Target, an HMA domain-containing protein from Pseudomonadota: MNIADIMLHVPADLSTKDRDNIERDIQGCDGVVSVHFSKVDAHLLEVAYDPQVVDSDTLRRHVAERGLAVSKIGL

Starting antibody Fv: VH: QVQLQESGPGLVAPSQSLSITCTVSGFSLTSKSVNWVRQPPGKGLEWLGMISYGGGEQYNSALKSRLSISKDNSKSQVFLKMNSLHTDDTARYYCARSDLLIMDYWGQGTTVTVSS VL: DIVLTQSPASLSASVGETVTITCRASGNVGSDLAWYQQKQGKSPQLLVYYGSRLQDGVPSRFSGSGSGTQYSLKINSLQPDDFGSYYCQHSYTWSSTFGGGTKLEIK

The two are predicted to dock like this:
Amino acid sequence: MNIADIMLHVPADLSTKDRDNIERDIQGCDGVVSVHFSKVDAHLLEVAYDPQVVDSDTLRRHVAERGLAVSKIGL
Amino acid sequence: QVQLQESGPGLVAPSQSLSITCTVSGFSLTSKSVNWVRQPPGKGLEWLGMISYGGGEQYNSALKSRLSISKDNSKSQVFLKMNSLHTDDTARYYCARSDLLIMDYWGQGTTVTVSS
Amino acid sequence: DIVLTQSPASLSASVGETVTITCRASGNVGSDLAWYQQKQGKSPQLLVYYGSRLQDGVPSRFSGSGSGTQYSLKINSLQPDDFGSYYCQHSYTWSSTFGGGTKLEIK
Repeated sequence: MNIADIMLHVPADLSTKDRDNIERDIQGCDGVVSVHFSKVDAHLLEVAYDPQVVDSDTLRRHVAERGLAVSKIGL
Repeated sequence: QVQLQESGPGLVAPSQSLSITCTVSGFSLTSKSVNWVRQPPGKGLEWLGMISYGGGEQYNSALKSRLSISKDNSKSQVFLKMNSLHTDDTARYYCARSDLLIMDYWGQGTTVTVSS
Repeated sequence: DIVLTQSPASLSASVGETVTITCRASGNVGSDLAWYQQKQGKSPQLLVYYGSRLQDGVPSRFSGSGSGTQYSLKINSLQPDDFGSYYCQHSYTWSSTFGGGTKLEIK
């Protein structure tokens, strides 16, 4: 299993409930190893994943589909 | 089978508000997002905004101050409201379902004419 | 906002020819680019999504390609039913935008 990382830039003003829901939903995607919001920057969602199963574009689309402004940082 | 159908007022006076309803079937508004797109006569497509399955909203930045999108999941209806109409808002208005940001099913559209 | 520039704006071609329509983005759209066909008097219909994936039911003579800021739609062996308008569209940033369109007319 290969592991890659991506940072997603999200709105900083999400509620605790919204953050928990996003983490749960992304964790449920095939190929996701871990997901968490950054403790140091409220704009950042950190995702570790298996790139043979899912790609970073698909992960971005899942978050953006909630009606959020989402972009990739890095990859 | 997935279907979307727009229903609007047809003719509206300038400075008034436009309200259009998109009635959907064959999918749940809690599972897919709906977009609004318009097309002035003889011109191209212009994205207006969307409402997500979870209720999040995004709008075309040039029109944002005049637009609102809402929905009633239990009635399978999505609503577009546009305020302060002017003749340039004359267009065919479409709703379209999206799944992972792809507009895969479109309504037939409804024509709105803004004229005195 | 990312602006999409389609070219050409209009194109005349004969049945059986191969044509290519291009879409240039002012910024990287991450392959979140789709192509739509609109026949006269009809609603738009999805042809290609995510840059190169063909929607179910679309003939294989249609193909999409490109990445980053440059994308193309190719139509091999034009049929009479292929004439109409074509639009590219992205959904990478805060909002979706359409290209200006390409009108494909019979020669």

The site comprised the helical target residues Asp57, Arg60, Arg61, His62, Ala64, Glu65 and Arg66, the following loop from Gly67, and their neighbours. Initially, CDR-H2 met Glu65 to Gly67, CDR-H3 lay along Arg61 to Glu65, and the VL loops surrounded Arg60 and Arg61, which formed salt bridges with VL Asp32.

All structures and binding outcomes were computer predictions, and none was measured. Numbering is sequential along each chain. Antibody residues are marked VH or VL, and unmarked residues belong to the target.

As long as VH Ser98Lys and VH Leu101Lys were included, the antibody was predicted to underperform the starting design by a wide margin. In CDR-H3, VH Ser98 had only grazed Glu65, while VH Leu101 had rested against Arg61, Ala64 and Glu65. The variant could not be placed reliably. Added positive charge near Arg61 and the loss of a nonpolar contact were both plausible causes.

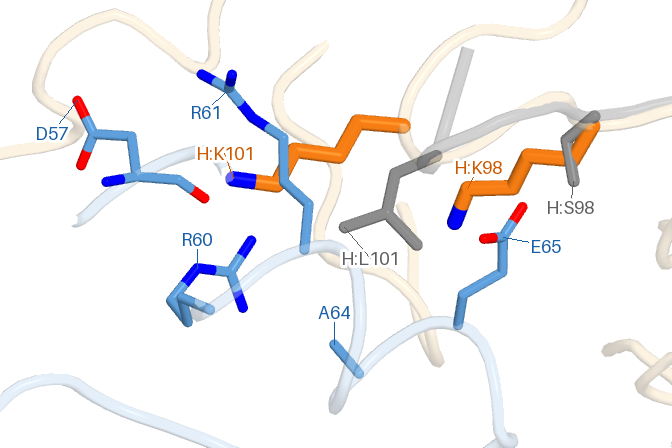
VH Ser98Lys and VH Leu101Lys laid onto the earlier pose near Arg61, Ala64 and Glu65, with old side chains gray, new ones orange and target residues blue. The close-ups each come from a single predicted structure, whose polar contacts are dashed; some don't hold up in repeat predictions, and the text doesn't count them.

The pairing of VH Leu101Gly with VL Gly30Ala was judged a heavy loser for predicted binding. Glycine removed the side chain that had covered Ala64 and its neighbours, whereas VL Gly30, in CDR-L1, had been only marginally in contact with Asp57 and Arg61. No dependable complex emerged. Losing the leucine seemed the likelier cause, although the changes were not separated.

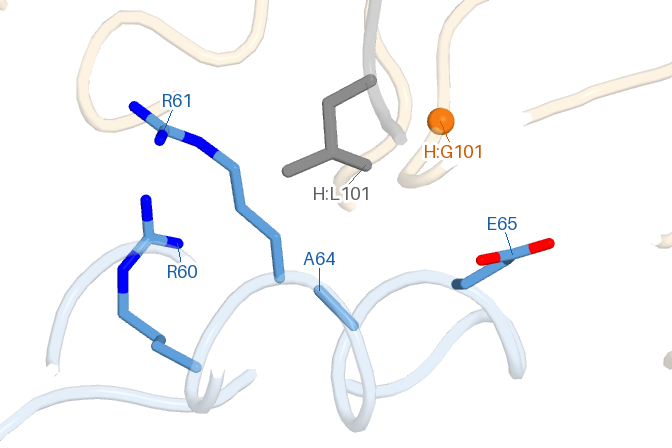
VH Leu101Gly beside Arg60, Arg61, Ala64 and Glu65.

If tested, a design with VH Gly54Pro and VH Leu100Gln was expected to come out far ahead of the starting design. The proline reached Arg66, where glycine had made no lasting contact, and may have stiffened CDR-H2. The glutamine kept the main-chain hydrogen bond to Glu65 and gave up contact with Arg61, but its amide bonded to His62 and Glu65. Elsewhere, VL Ser31 gained a bond to Asp57, and VL Tyr92 reached Ser71 and Lys72. Both changes were carried forward, with their separate contributions unknown.

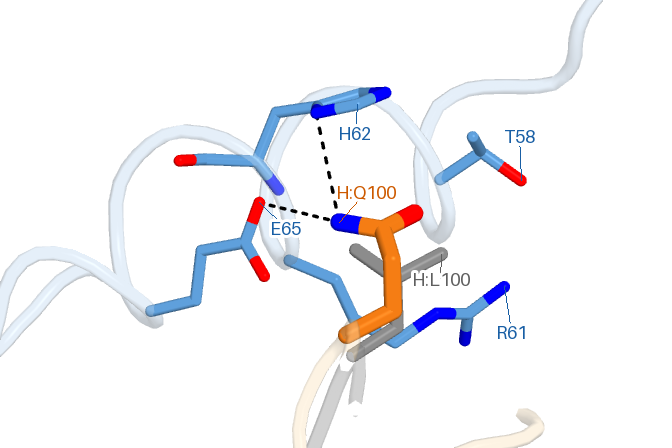
VH Leu100Gln with Thr58, Arg61, His62 and Glu65.

In complex with the target, the variant with VH Leu101Phe and VL Ser91Ile was computed to have much lower affinity than the best design so far. Phenylalanine touched the same residues as leucine, but CDR-L3 lost the main-chain bond from VL position 91 to Arg60. VH Met50 also left Gly67, and VH Ser52 moved from Arg66 to Glu65, suggesting that added bulk had shifted the antibody.

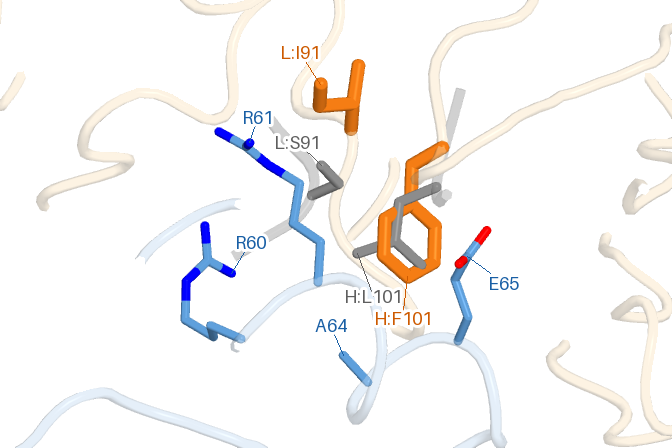
VH Leu101Phe and VL Ser91Ile near Arg60, Arg61, Ala64 and Glu65.

Once VH Met50Thr and VH Tyr53Phe were made in CDR-H2, the modelled grip was far looser than that of the best design so far. Phenylalanine still lay against Glu65 and Arg66 but lacked the hydroxyl to bond with Arg66. The shorter threonine no longer reached Gly67, and VH Gln58 lost its hold there too. Although VL Trp94 moved onto Gly67, weaker VH support for this loop may have accounted for the result.

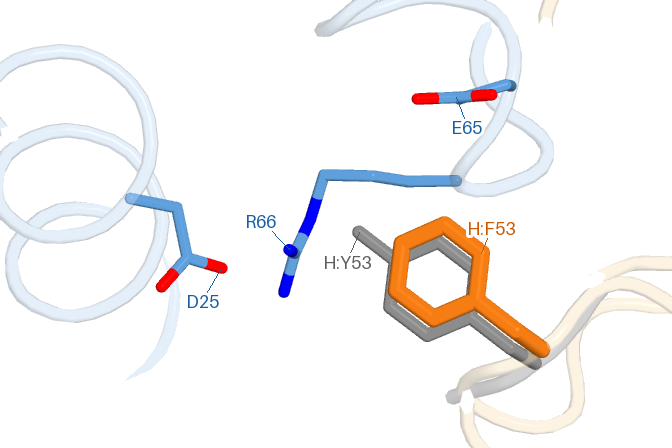
VH Tyr53Phe beside Asp25, Glu65 and Arg66.

Together, VH Ser52Tyr and VL Ser31Asn were expected to weaken the complex greatly relative to the best design so far. The tyrosine touched Arg66 and Gly67 but lost serine's hydrogen bond to the Arg66 backbone, and its ring apparently displaced VH Met50 and VH Gln58 from Gly67. In CDR-L1, asparagine merely brushed Arg61, where serine had bonded to Asp57 and Arg61.

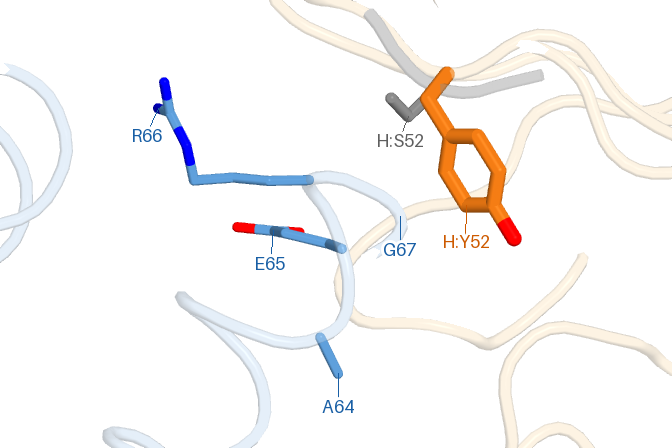
VH Ser52Tyr with Ala64, Glu65, Arg66 and Gly67.

With VH Tyr53Glu and VH Leu101Ile included, the antibody was predicted to fall far short of the best design so far. Its position on the target was uncertain. Glutamate replaced a ring that had lain against Glu65 and Arg66, bringing negative charge near Asp25 and Glu65. Isoleucine, which branches closer to the main chain than leucine, may also have fitted poorly over Ala64.

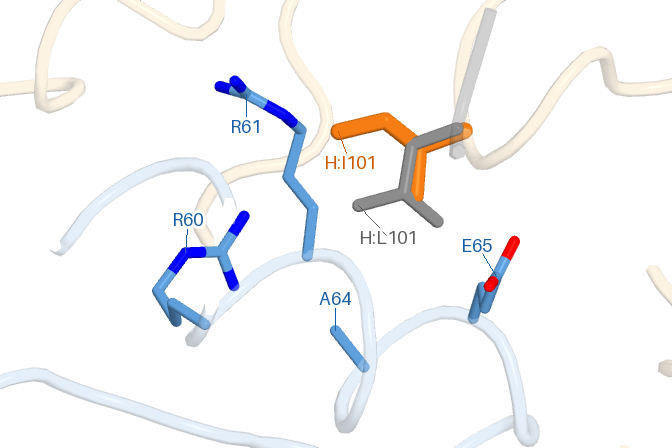
VH Leu101Ile laid onto the earlier pose near Arg60, Arg61, Ala64 and Glu65.

The single change VH Ser33Asn was rated a winner for predicted binding over the best design so far. Serine and asparagine at this CDR-H1 position both hydrogen-bonded to the Glu65 backbone, so the contacts did not explain the gain. The longer amide may have reached its partner with better geometry. The change was retained.

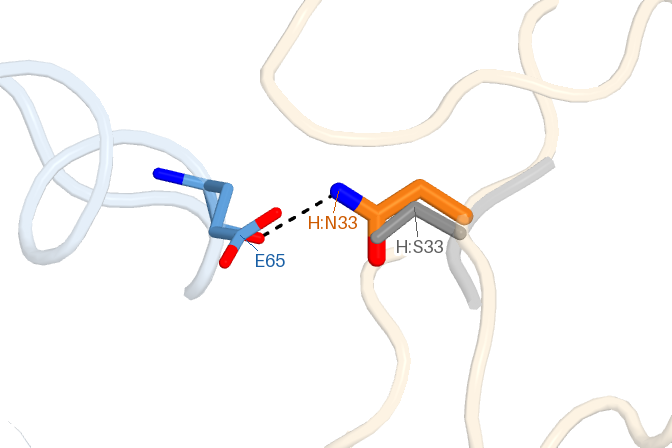
VH Ser33Asn beside Glu65.

A design combining VH Gln100Tyr and VL Ser31Tyr was expected, if tested, to finish far behind the best design so far. VH Gln100 had bonded to His62 and Glu65, and VL Ser31 to Asp57 and Arg61. With large rings at both positions, no trustworthy arrangement was found. Either ring could have crowded the helix.

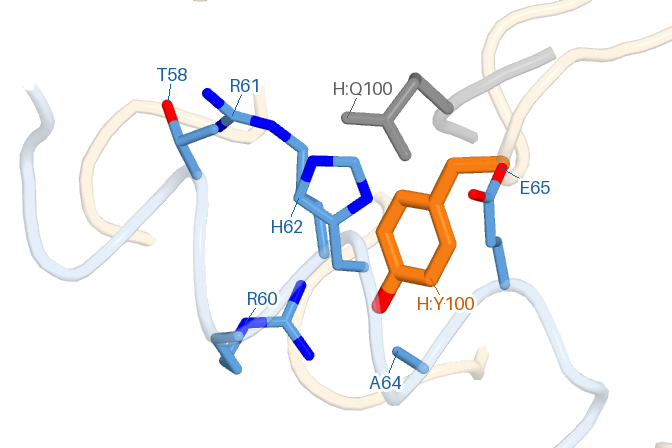
VH Gln100Tyr laid onto the earlier pose near Arg61, His62 and Glu65.

For the antibody in complex, VL Ser91Glu was modelled as a strongly affinity-reducing change against the best design so far. The serine had bonded to Arg60 through its main chain, and the variant had no well-defined binding mode. Although an acid might seem suited to Arg60 and Arg61, this result and the earlier isoleucine design suggested little room for a larger side chain.

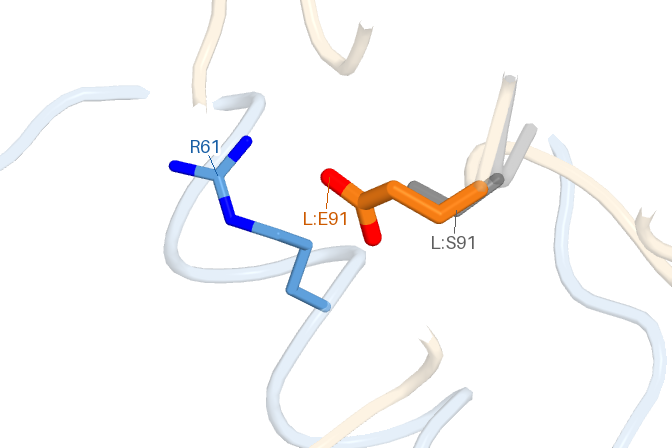
VL Ser91Glu laid onto the earlier pose near Arg61.

After VH Gln100Leu and VL Ser95Pro were made, the antibody was predicted to grip more tightly than the best design so far. The restored leucine traded the amide's hydrogen bonds for nonpolar contact along Arg61, His62 and Glu65, keeping the main-chain bond. VL position 95 made no persistent contact as either residue, so proline could have acted by shaping CDR-L3. VH Tyr53 gained a bond to Asp25, while VL Tyr92 lost its bond to Lys72. Both changes were kept, and glutamine thus appeared inessential.

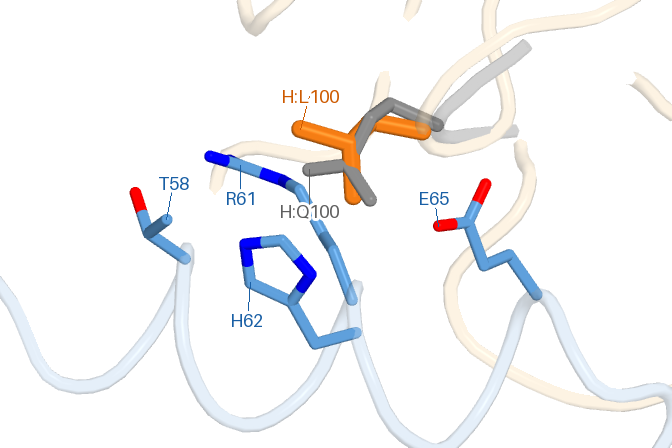
VH Gln100Leu with Thr58, Arg61, His62 and Glu65.

The combination of VH Ser52Ile and VL Tyr50Gln was expected to leave the complex much weaker than with the best design so far. Isoleucine touched Arg66 without bonding to its backbone, and VH Pro54 lost contact with that residue, again consistent with crowding. In CDR-L2, glutamine still met Arg61 but offered no aromatic face to its guanidinium group.

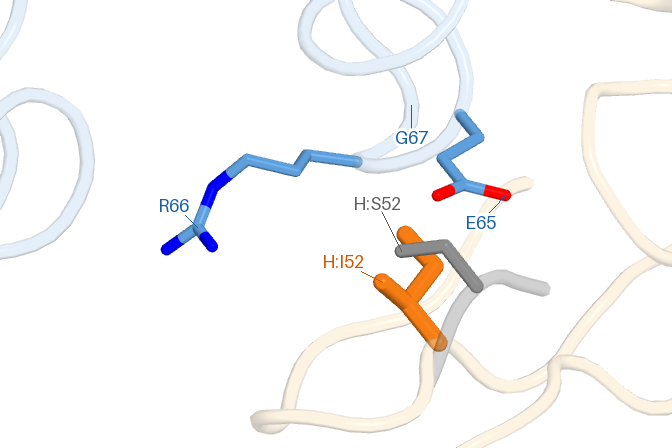
VH Ser52Ile beside Glu65, Arg66 and Gly67.

While it carried VH Ser52Trp and VH Gln58Val, the antibody was computed to perform far below the best design so far. The new side chains remained against Arg66 and Gly67, respectively, but the hydrogen bonds to the target backbone there disappeared. VH Tyr53 also lost its bonds to Asp25 and Arg66. Nonpolar bulk seemed a poor substitute for polar groups fitted to this exposed backbone.

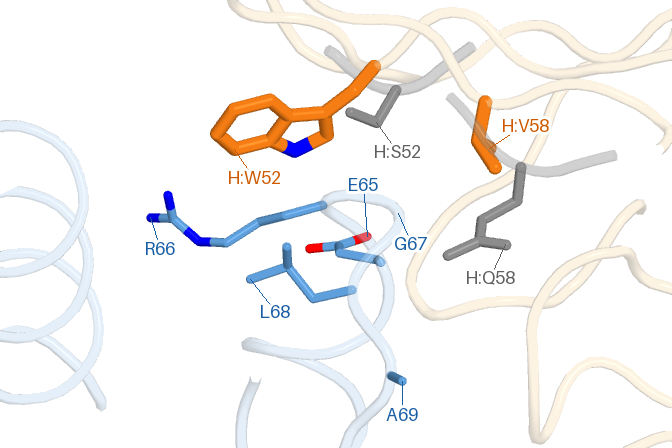
VH Ser52Trp and VH Gln58Val along Glu65 to Ala69.

VH Tyr53Asp with VL Trp94Phe was judged a loser for predicted binding against the best design so far. Aspartate gave up the tyrosine's contacts with Asp25, Glu65 and Arg66. In CDR-L3, phenylalanine lay against Gly67 and Leu68 but lacked the indole NH with which tryptophan could bond to the Leu68 backbone. That loss, or repulsion from the target's nearby acids, could have been responsible.

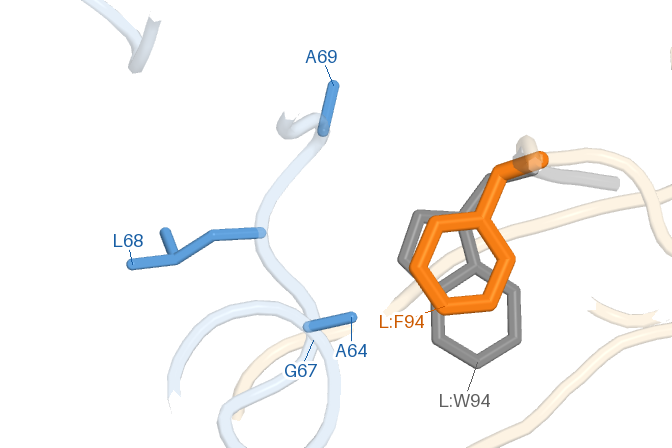
VL Trp94Phe with Ala64, Gly67, Leu68 and Ala69.

If tested alone, VH Tyr53Gly was expected to come out about level with the best design so far. All stable contacts at this position vanished, but VH Asn33 and the main chain of VH Leu101 gained bonds to Glu65, perhaps in compensation. The tyrosine therefore appeared dispensable, and losing its contacts was unlikely by itself to explain the earlier setbacks. The change was not adopted.

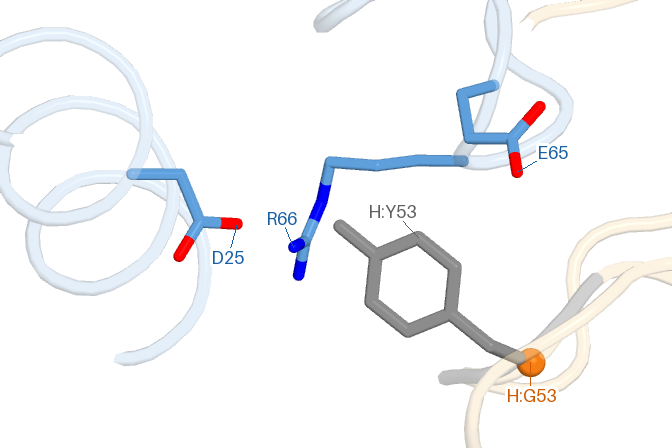
VH Tyr53Gly near Asp25, Glu65 and Arg66.

In the complex, VH Tyr53Val with VL Ser31Thr was predicted to be roughly affinity-neutral relative to the best design so far. Valine, like glycine, made no lasting contact, and the same new bonds to Glu65 appeared. Threonine preserved serine's hydroxyl and its bonds to Asp57 and Arg61, and added a main-chain bond to Asp57. Neither change was carried forward.

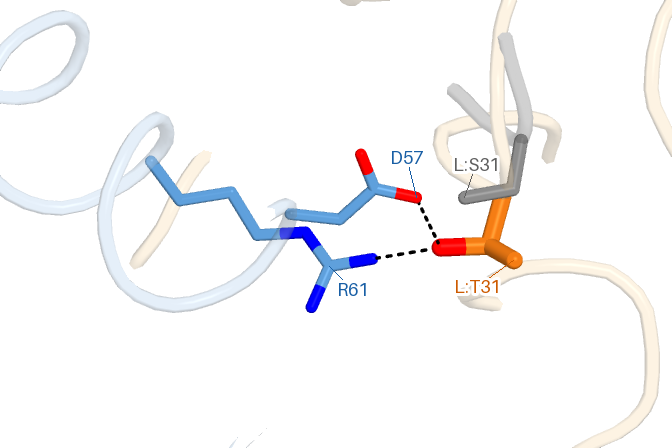
VL Ser31Thr beside Asp57 and Arg61.

Once VH Ser52His was made, the modelled grip was much looser than that of the best design so far. Histidine kept the bond to the Arg66 backbone, yet VH Tyr53 lost its bond to Arg66, VH Leu100 its nonpolar contact with Glu65, and VL Ser31 its bond to Asp57. Since every larger residue tried here had fared poorly, size probably mattered beyond the hydrogen bond itself.

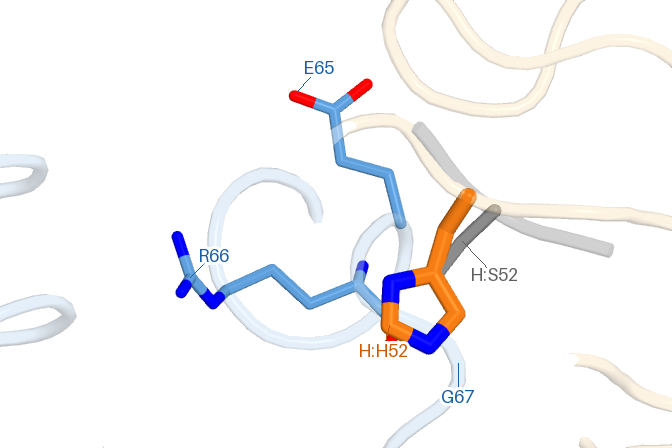
VH Ser52His with Glu65, Arg66 and Gly67.

The best design overall carried VH Ser33Asn, VH Gly54Pro and VL Ser95Pro, and was predicted to bind far better than the starting design, with a confidently modelled interface.

Final sequence: VH: QVQLQESGPGLVAPSQSLSITCTVSGFSLTSKNVNWVRQPPGKGLEWLGMISYPGGEQYNSALKSRLSISKDNSKSQVFLKMNSLHTDDTARYYCARSDLLIMDYWGQGTTVTVSS VL: DIVLTQSPASLSASVGETVTITCRASGNVGSDLAWYQQKQGKSPQLLVYYGSRLQDGVPSRFSGSGSGTQYSLKINSLQPDDFGSYYCQHSYTWPSTFGGGTKLEIK

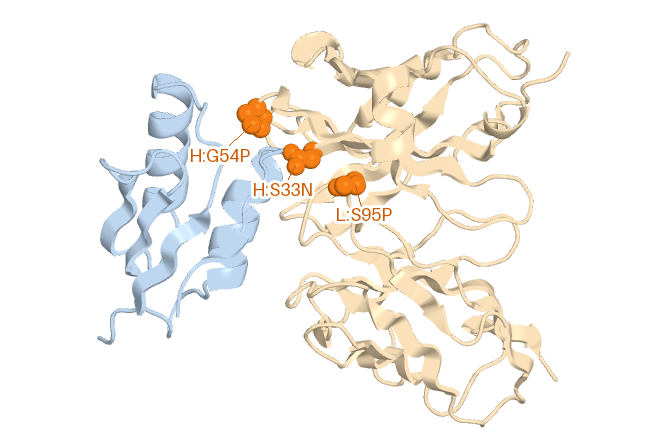
The final complex, with the target pale blue, the antibody pale orange and side chains that differ from the start as orange spheres.

Overall, the predictions favored compact polar groups against the target backbone: VH Asn33 at Glu65, VH Ser52 at Arg66 and, less directly supported, VH Gln58 at Gly67. Along the helix they favored leucine at VH 101 and leucine or glutamine at VH 100, although every replacement of VH Leu101 came with another change. Around Asp57, Arg60 and Arg61, the preferred designs had a small hydroxyl residue at VL 31, a small residue at VL 91, the salt bridges of VL Asp32, and the rings of VL Tyr50 and VL Tyr92. VH Met50 and VL Trp94 covered the Gly67 loop.

The prolines at VH 54 and VL 95 each arrived in an improved design, but neither was tested alone. VH 53 tolerated glycine or valine despite the tyrosine's extensive contacts. The predictions argued most clearly against bulk at VH 52 and glutamate at VL 91. From paired changes only, they also disfavored lysines in CDR-H3, acids at VH 53, and tyrosines at VH 100 and VL 31.